# An antibody Fv against a Bacteroidota IPExxxVDY family protein

## The starting design and its pose

The starting design was a 232-residue antibody Fv, with both chains resting on the loops and strands of an IPExxxVDY family protein from Bacteroidota. All structures and binding effects described here were computed, and none is an experimental finding.

Target sequence: MSKIVLSLEEDYDFVLIGISCHTKDYRLCWELNKILAVDLIRAENLEISKKNIVSSFSFYEFIDDANYIEYYLISNRGNSGYLVPEQKTMDFFLMIKGNISDNHTKNCIAKINSLSLVLTSFNVNPNQLKSKQNLLF

Starting design: VH: EVQLVQSGAEVKKPGESLKISCKGSGYTYRHAVFGWVRQMPGKGLEWMGIIRPYSGRTRYSPSFQGQVTISADKSITTAYLQWSSLKASDTAMYYCARENWVINHPLAYWGQGTLVTVSS VL: DIVMTQTPLSSPVTLGQPASISCRSSQSLQIDENNSFLSWLQQRPGQPPRLLIYKASNRASGVPDRFSGSGAGTDFTLKISRVEAEDVGVYYCMQNYKYPPTFGGGTKVEIK

The predicted pose of the binder on its target:
Amino acid sequence: MSKIVLSLEEDYDFVLIGISCHTKDYRLCWELNKILAVDLIRAENLEISKKNIVSSFSFYEFIDDANYIEYYLISNRGNSGYLVPEQKTMDFFLMIKGNISDNHTKNCIAKINSLSLVLTSFNVNPNQLKSKQNLLF
Amino acid sequence: EVQLVQSGAEVKKPGESLKISCKGSGYTYRHAVFGWVRQMPGKGLEWMGIIRPYSGRTRYSPSFQGQVTISADKSITTAYLQWSSLKASDTAMYYCARENWVINHPLAYWGQGTLVTVSS
Amino acid sequence: DIVMTQTPLSSPVTLGQPASISCRSSQSLQIDENNSFLSWLQQRPGQPPRLLIYKASNRASGVPDRFSGSGAGTDFTLKISRVEAEDVGVYYCMQNYKYPPTFGGGTKVEIK
């Protein structure tokens, strides 16, 4: 998992929501499951290897094959660095892949911003990130 | 760099079993979805089903449920398509494709195909 | 299952002239005003299929700009502005709006 993956612009056609939240990953996960009506479950950490250093990030997933939608909650701060260093103010990312409407996306951001433990959240364009290849898993 | 490499062509008789493979290479992609597509001679494309090799979860198209078995070995990122008893009507080209139906780019990567010929 | 109907079944075209292929779905593939879950595939003779267009109108990487997709709801069109010899093959529409994904019957493009 140490190779740089050559990628295409269309590989980043997903919703990425940055979340500033001064709490534990499992607490944010619980709140997101309630307000978004999803079932994010802890999975194996996401591991990124660069220059022989392995960084490990907490990782939650909910995969809904019937509706063609996948949800992922990923910590931005790992044990040895950041998933997206150019966005250090974001503590977590919520990624949504699949058949999601623009209105549903706007509603998700509004719901996340309504959580008392969330300082702010907003849509991030993954194609504009220098570290975007870390988001291909 | 994503490549899907399928096992070679097969010539079989009715009633024989068969297992063909599709190996993904060039990445350690844990959320990969592999799909199987049938193309009968001179005919169009037919969706058969999917597997997520990491979890082993499968989902079949209704017309193929119970007709084939889809499986995977996540340790080598390989999906399989299996028949317990082949029929002459199973003669077809079988493609694997990386099913991206949750990423809005469905079937972006295709294997080279495996020709299966079933005749007496 | 969503039924996908393609017309024409065969489209013989003079080299350098346009070609147009229609695809109709039995129900809307549109989740909102901007998102239609229809793809177009090209299968050249003896080759596996290749993705050309996704979400009705988005060209996949490496696909020449002479290919364009349009349409929404239940009616979709693939156009080739100037057919070249390498464009000979069968073109399929496919929906990924509702499981299971389904294909159109195909349209054969050939040089006359």

Binder residues carry H: for the heavy chain or L: for the light chain, and target residues have no prefix. Numbering runs sequentially along each chain and follows no antibody scheme.

CDR-H1 lay against the target's C-terminal Leu136 and Phe137 and reached Glu44 and Phe59. In CDR-H2, H:Arg52 formed salt bridges with Asp65 and Glu70, while CDR-H3 met Glu10 and Gly98. CDR-L1 followed the loop from Asn99 to Asp102, L:Lys55 paired with Asp13, and L:Tyr99 rested against Tyr68. Each candidate carried one substitution and was compared with the incumbent, the best design up to that point.

## CDR-H1 and CDR-H2

H:R30T weakened predicted binding to the target. H:Arg30 had hydrogen-bonded to the Glu44 backbone and lain against Glu44 and Phe59, whereas threonine only grazed Leu46 and Glu47. Next door, H:His31 lost its contact with Tyr72, its hydrogen bond to Glu61 and its backbone pairing with Phe137. A new salt bridge from H:Arg59 to Asp65 apparently did not compensate, and the starting design remained the incumbent.

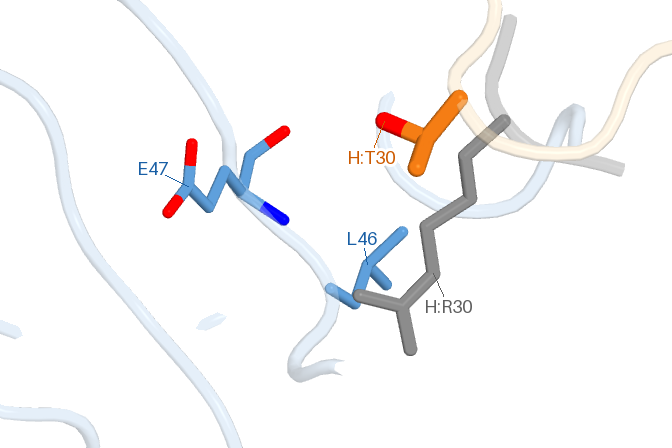
H:R30T near Leu46 and Glu47, with the old binder laid onto the new pose, the old side chain in gray, the new one in orange and target residues in blue. In every panel, a dashed line is a polar contact in that particular model; the text counts only contacts that most of the models share.

Under H:Y29W, modelled affinity hardly moved. Tryptophan covered Leu136 and Phe137 as tyrosine had, so the larger ring seemed to add little on this hydrophobic patch. Hydrogen bonds from H:His31 and H:His105 to the target backbone disappeared, and tyrosine was kept.

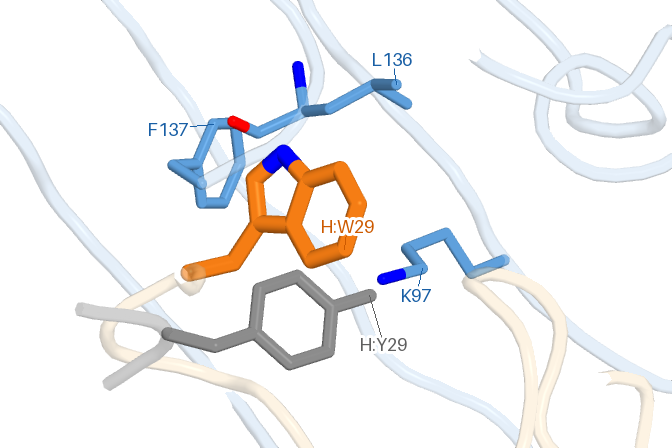
H:Y29W with the target's Lys97, Leu136 and Phe137.

H:R30Y was expected to leave the complex about as stable as before. Tyrosine gave up the bond to the Glu44 backbone and only brushed Ala43, Phe59, Glu61 and Phe137. Loss of that bond therefore could not by itself explain the threonine result. The difference may have lain with H:His31, which here lost a hydrogen bond to Phe137 but kept its backbone pairing and its contacts with Glu61 and Tyr72. Arginine stayed.

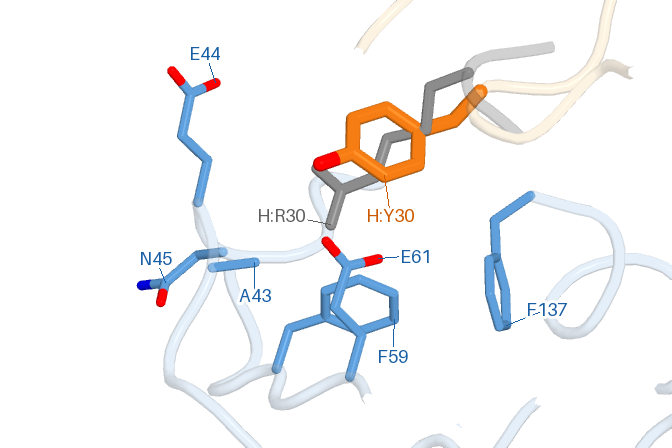
H:R30Y among the target's Ala43, Glu44, Phe59, Glu61 and Phe137.

With H:R59Y, computed binding held steady against the incumbent. In CDR-H2, arginine had touched Ala66, and tyrosine lay against both Asp65 and Ala66. This arginine formed no salt bridge with the target in the incumbent, which may explain why its charge was dispensable. The substitution was set aside.

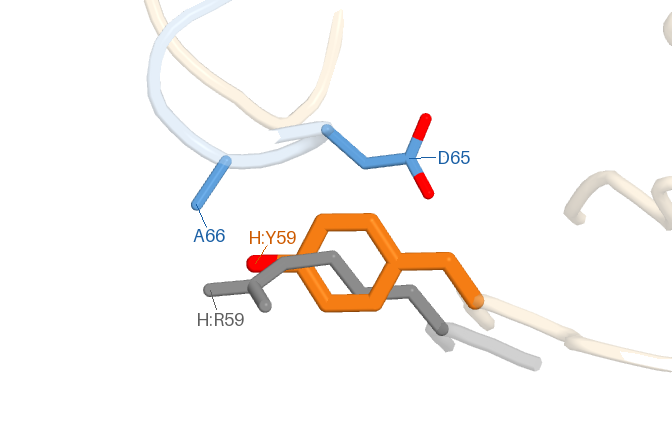
H:R59Y beside the target's Asp65 and Ala66.

## CDR-L3 at Tyr68

L:P101D strengthened predicted binding, and this candidate became the incumbent. Proline had scarcely reached Tyr68, whereas aspartate hydrogen-bonded to it, a carboxylate being a good acceptor for a phenolic hydroxyl. The pose also shifted. H:Glu99 gained a salt bridge with Lys97, and H:Val102 settled against Tyr12 and paired its backbone with that of Asp13, while H:His105 and L:Tyr54 let go of Glu10. The benefit could have come from the new bond, the reseating of CDR-H3, or both.

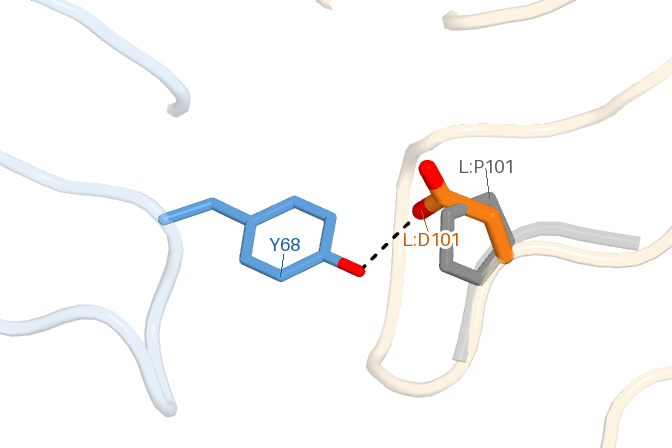
L:P101D with the target's Tyr68.

## The CDR-H1 edge and the acidic patch

Under H:T28I, predicted affinity stayed about level. Threonine had only skimmed Lys3, near the target's N-terminus, and isoleucine found no lasting contact. The added hydrophobic surface seemed to have nothing to bury against, and it was not carried forward.

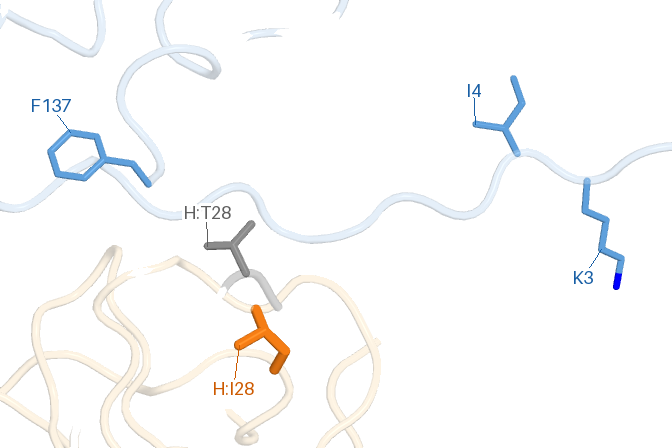
H:T28I with the target's Lys3, Ile4 and Phe137.

H:R52Y was expected to weaken the complex and was dropped. Arginine had lain against Ile63 while bridging to Asp65 and Glu70. Tyrosine preserved the Ile63 contact and hydrogen-bonded to Asp65, but a neutral ring could not replace the salt bridges. The pose moved, separating H:Glu99 from Lys97, H:Trp101 from Leu136 and H:Val102 from Tyr12. H:Arg59 picked up a salt bridge to Asp65 without rescuing the candidate, which suggested that the placement of the positive charge mattered.

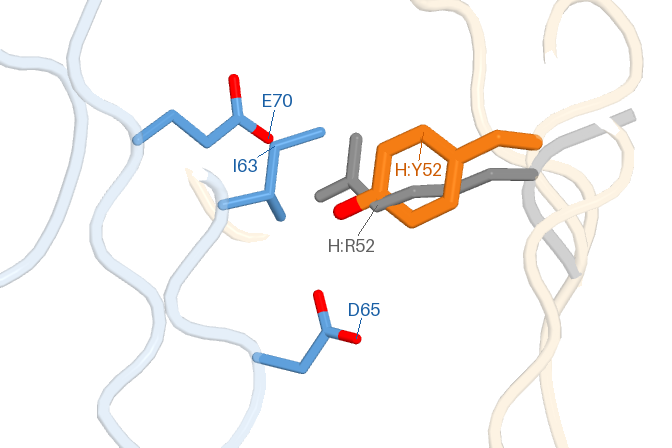
H:R52Y with the target's Ile63, Asp65 and Glu70.

## CDR-L3 and CDR-H3

With L:Y99R, computed binding improved over the incumbent. Tyrosine had simply leaned on Tyr68. Arginine kept that contact, hydrogen-bonded to Tyr68 and the Asp65 backbone, and formed a salt bridge with Asp65. It also lay against Ala66, with a hydrogen bond between their backbones. Nearby, H:Ile50 met Asp65 and H:Pro106 met Tyr68, although H:Val102 lost its bond to Asp13. A long, positive hydrogen-bond donor appeared well matched to this acidic loop, and the substitution joined L:P101D in the new incumbent.

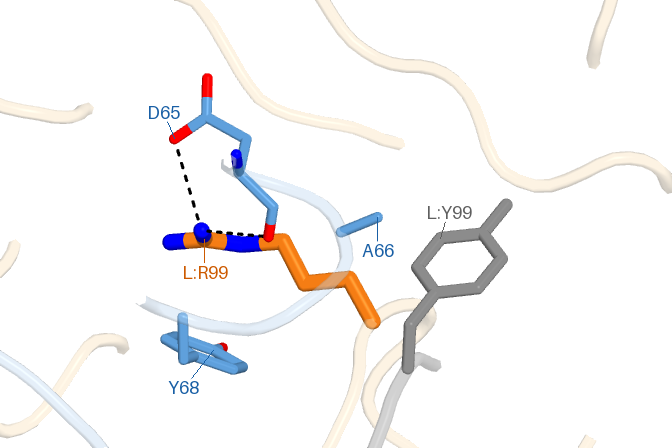
L:Y99R with the target's Asp65, Ala66 and Tyr68.

H:P106F left predicted binding essentially unchanged. The CDR-H3 proline had rested on Tyr68, but phenylalanine made no persistent contact. H:His105 took up contact with Tyr68, and the H:Trp101 backbone bonded to Lys97. Meanwhile H:Glu99 lost both its salt bridge to Lys97 and its unfavorable closeness to Glu70. These gains and losses may have cancelled, and proline was retained.

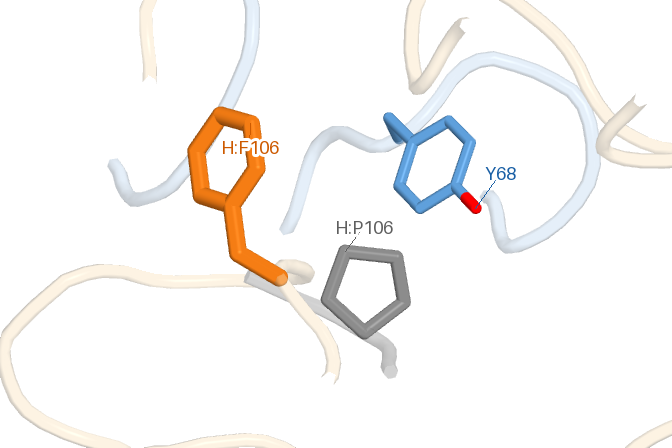
H:P106F with the target's Tyr68.

Under H:V102R, modelled affinity showed no clear movement. Valine had fitted against Leu6, Glu10 and Tyr12, while arginine lay along Glu10 and Asp11 without forming a salt bridge. Placing a positive charge near acidic residues was evidently not enough here, so valine stayed.

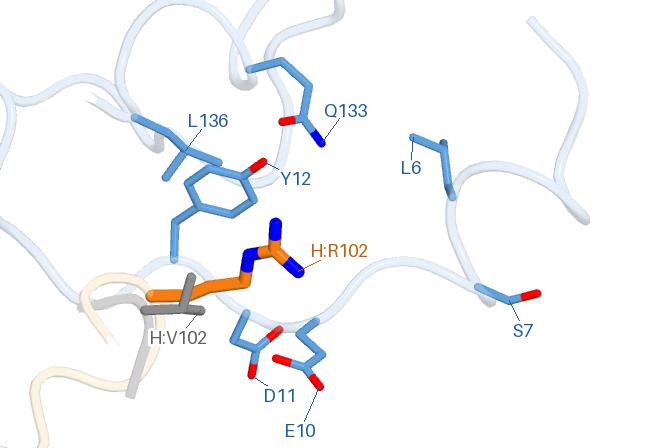
H:V102R with target residues including Leu6, Glu10, Asp11 and Tyr12.

L:R99F was expected to make the complex less stable. Phenylalanine preserved the backbone bond to Ala66 and the packing against Ala66 and Tyr68, but lost the salt bridge and the hydrogen bonds to Asp65 and Tyr68. The pose shifted, and H:Trp101 moved off Phe14 toward Tyr68 and Glu70. With both aromatics ranking below arginine, its polar interactions were the likely source of its advantage. L:Arg99 was kept.

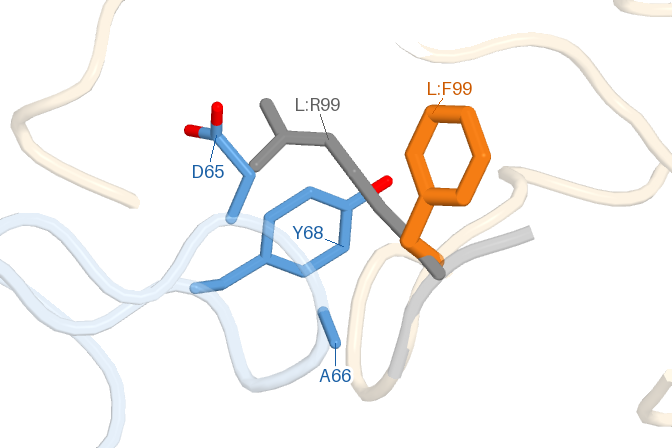
L:R99F with the target's Asp65, Ala66 and Tyr68.

## CDR-H1 on the target's strands

With H:H31Y, computed binding stayed even with the incumbent. Histidine's contacts in this pose were confined to Phe137. Tyrosine kept the backbone pairing and packing there, spread across Phe59, Glu61, Ile63 and Tyr72, and hydrogen-bonded to Glu61. The contacts did not explain why this broader footprint brought no gain. Histidine remained.

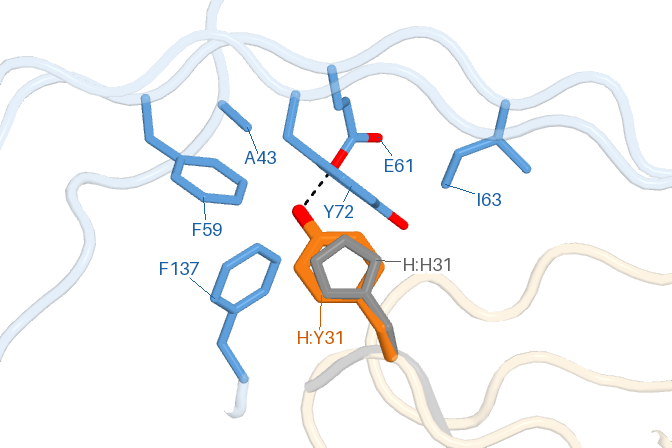
H:H31Y among the target's Phe59, Glu61, Ile63, Tyr72 and Phe137.

## Beside the target's N-terminal segment

L:S61D made no appreciable difference to predicted binding. The CDR-L2 serine had only a glancing contact with Glu10 in the incumbent. Aspartate touched Ser7 but brought its negative charge close to Glu10, from which H:Val102 withdrew. These effects were perhaps small or offsetting, and the substitution was not adopted.

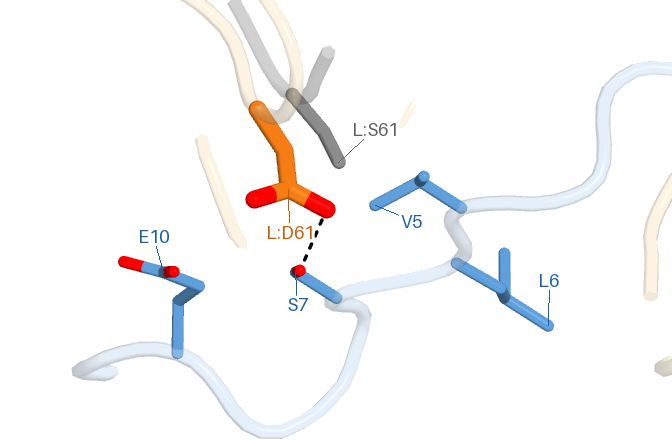
L:S61D with the target's Val5, Leu6, Ser7 and Glu10.

Under H:Y109T, expected affinity remained much the same. Neither side chain made a stable contact with the target from the end of CDR-H3, consistent with a position that contributed little directly. The incumbent stood.

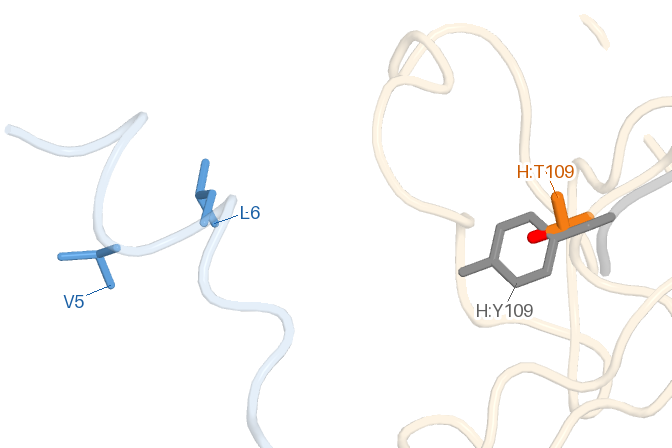
H:Y109T with the target's Val5 and Leu6.

## CDR-H2 beside Asp65 and Ala66

H:R59V was predicted to leave the strength of the complex about unchanged. Arginine had lain against Asp65 and Ala66, and valine reached only Asp65. Elsewhere H:Ile50 lost Asp65, L:Asp101 gained packing against Tyr68, and H:Val102 recovered its backbone bond to Asp13. This exchange brought no evident advantage and was not kept.

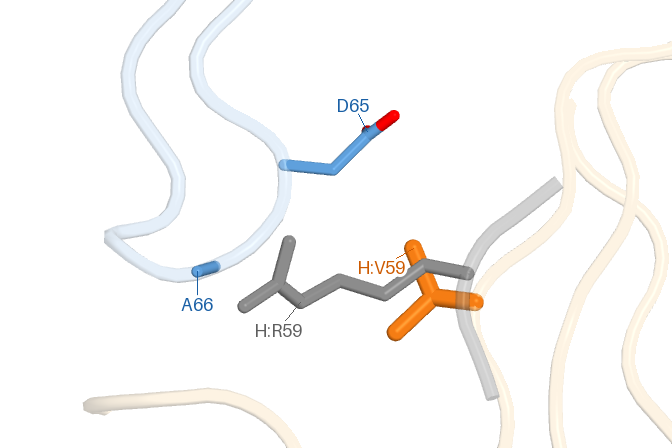
H:R59V with the target's Asp65 and Ala66.

With H:R59S, modelled binding held level, and the incumbent was retained. Serine made no sustained contact with the target, while the bond from H:Val102 to Asp13 again returned. Since tyrosine, valine and serine were all tolerated, the contacts of H:Arg59 were probably incidental.

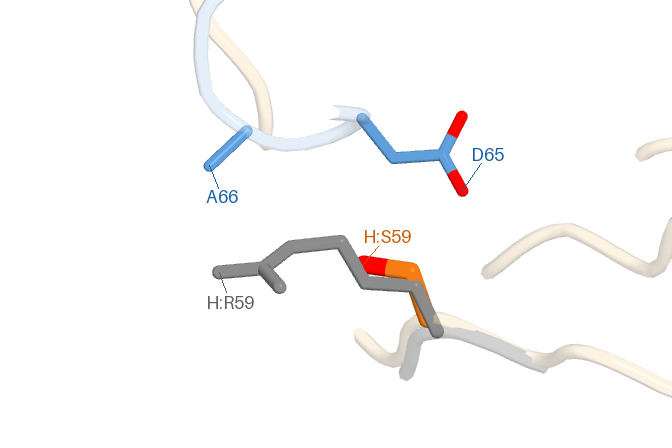
H:R59S with the target's Asp65 and Ala66.

## The whole interface

The best design was the starting Fv with L:P101D+L:Y99R. It ranked far above the start in predicted binding, and its interface was modelled with confidence.

Final design: VH: EVQLVQSGAEVKKPGESLKISCKGSGYTYRHAVFGWVRQMPGKGLEWMGIIRPYSGRTRYSPSFQGQVTISADKSITTAYLQWSSLKASDTAMYYCARENWVINHPLAYWGQGTLVTVSS VL: DIVMTQTPLSSPVTLGQPASISCRSSQSLQIDENNSFLSWLQQRPGQPPRLLIYKASNRASGVPDRFSGSGAGTDFTLKISRVEAEDVGVYYCMQNYKRPDTFGGGTKVEIK

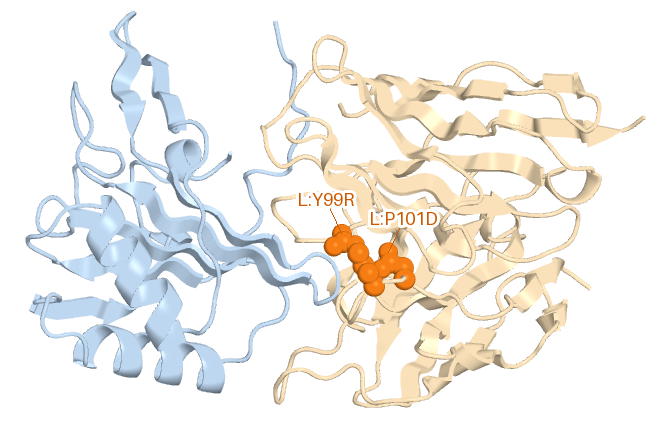
The final complex, with the target in pale blue, the binder in pale orange and the side chains of L:P101D+L:Y99R as orange spheres.

The predictions favored precisely placed charges and hydrogen bonds along the target's stretch from Asp65 to Glu70. That meant arginine at H:52 to bridge Asp65 and Glu70, arginine at L:99 to engage Asp65, Ala66 and Tyr68, and an acceptor such as aspartate at L:101 for Tyr68. Near the target's C-terminus, a large side chain at H:30, either arginine or tyrosine, fared better than threonine. The final model also set H:Trp101 against Phe14, Met95, Leu135 and Leu136, CDR-L1 against Asn99, and L:Lys55 against Asp13, although no substitution tested those positions.

The changes to avoid, by these predictions, were neutral aromatics at H:52 or L:99 and threonine at H:30. Larger rings at H:29, H:31 and H:106, added charge at H:102 and L:61, and the substitutions at H:28, H:59 and H:109 were tolerated but offered no computed gain.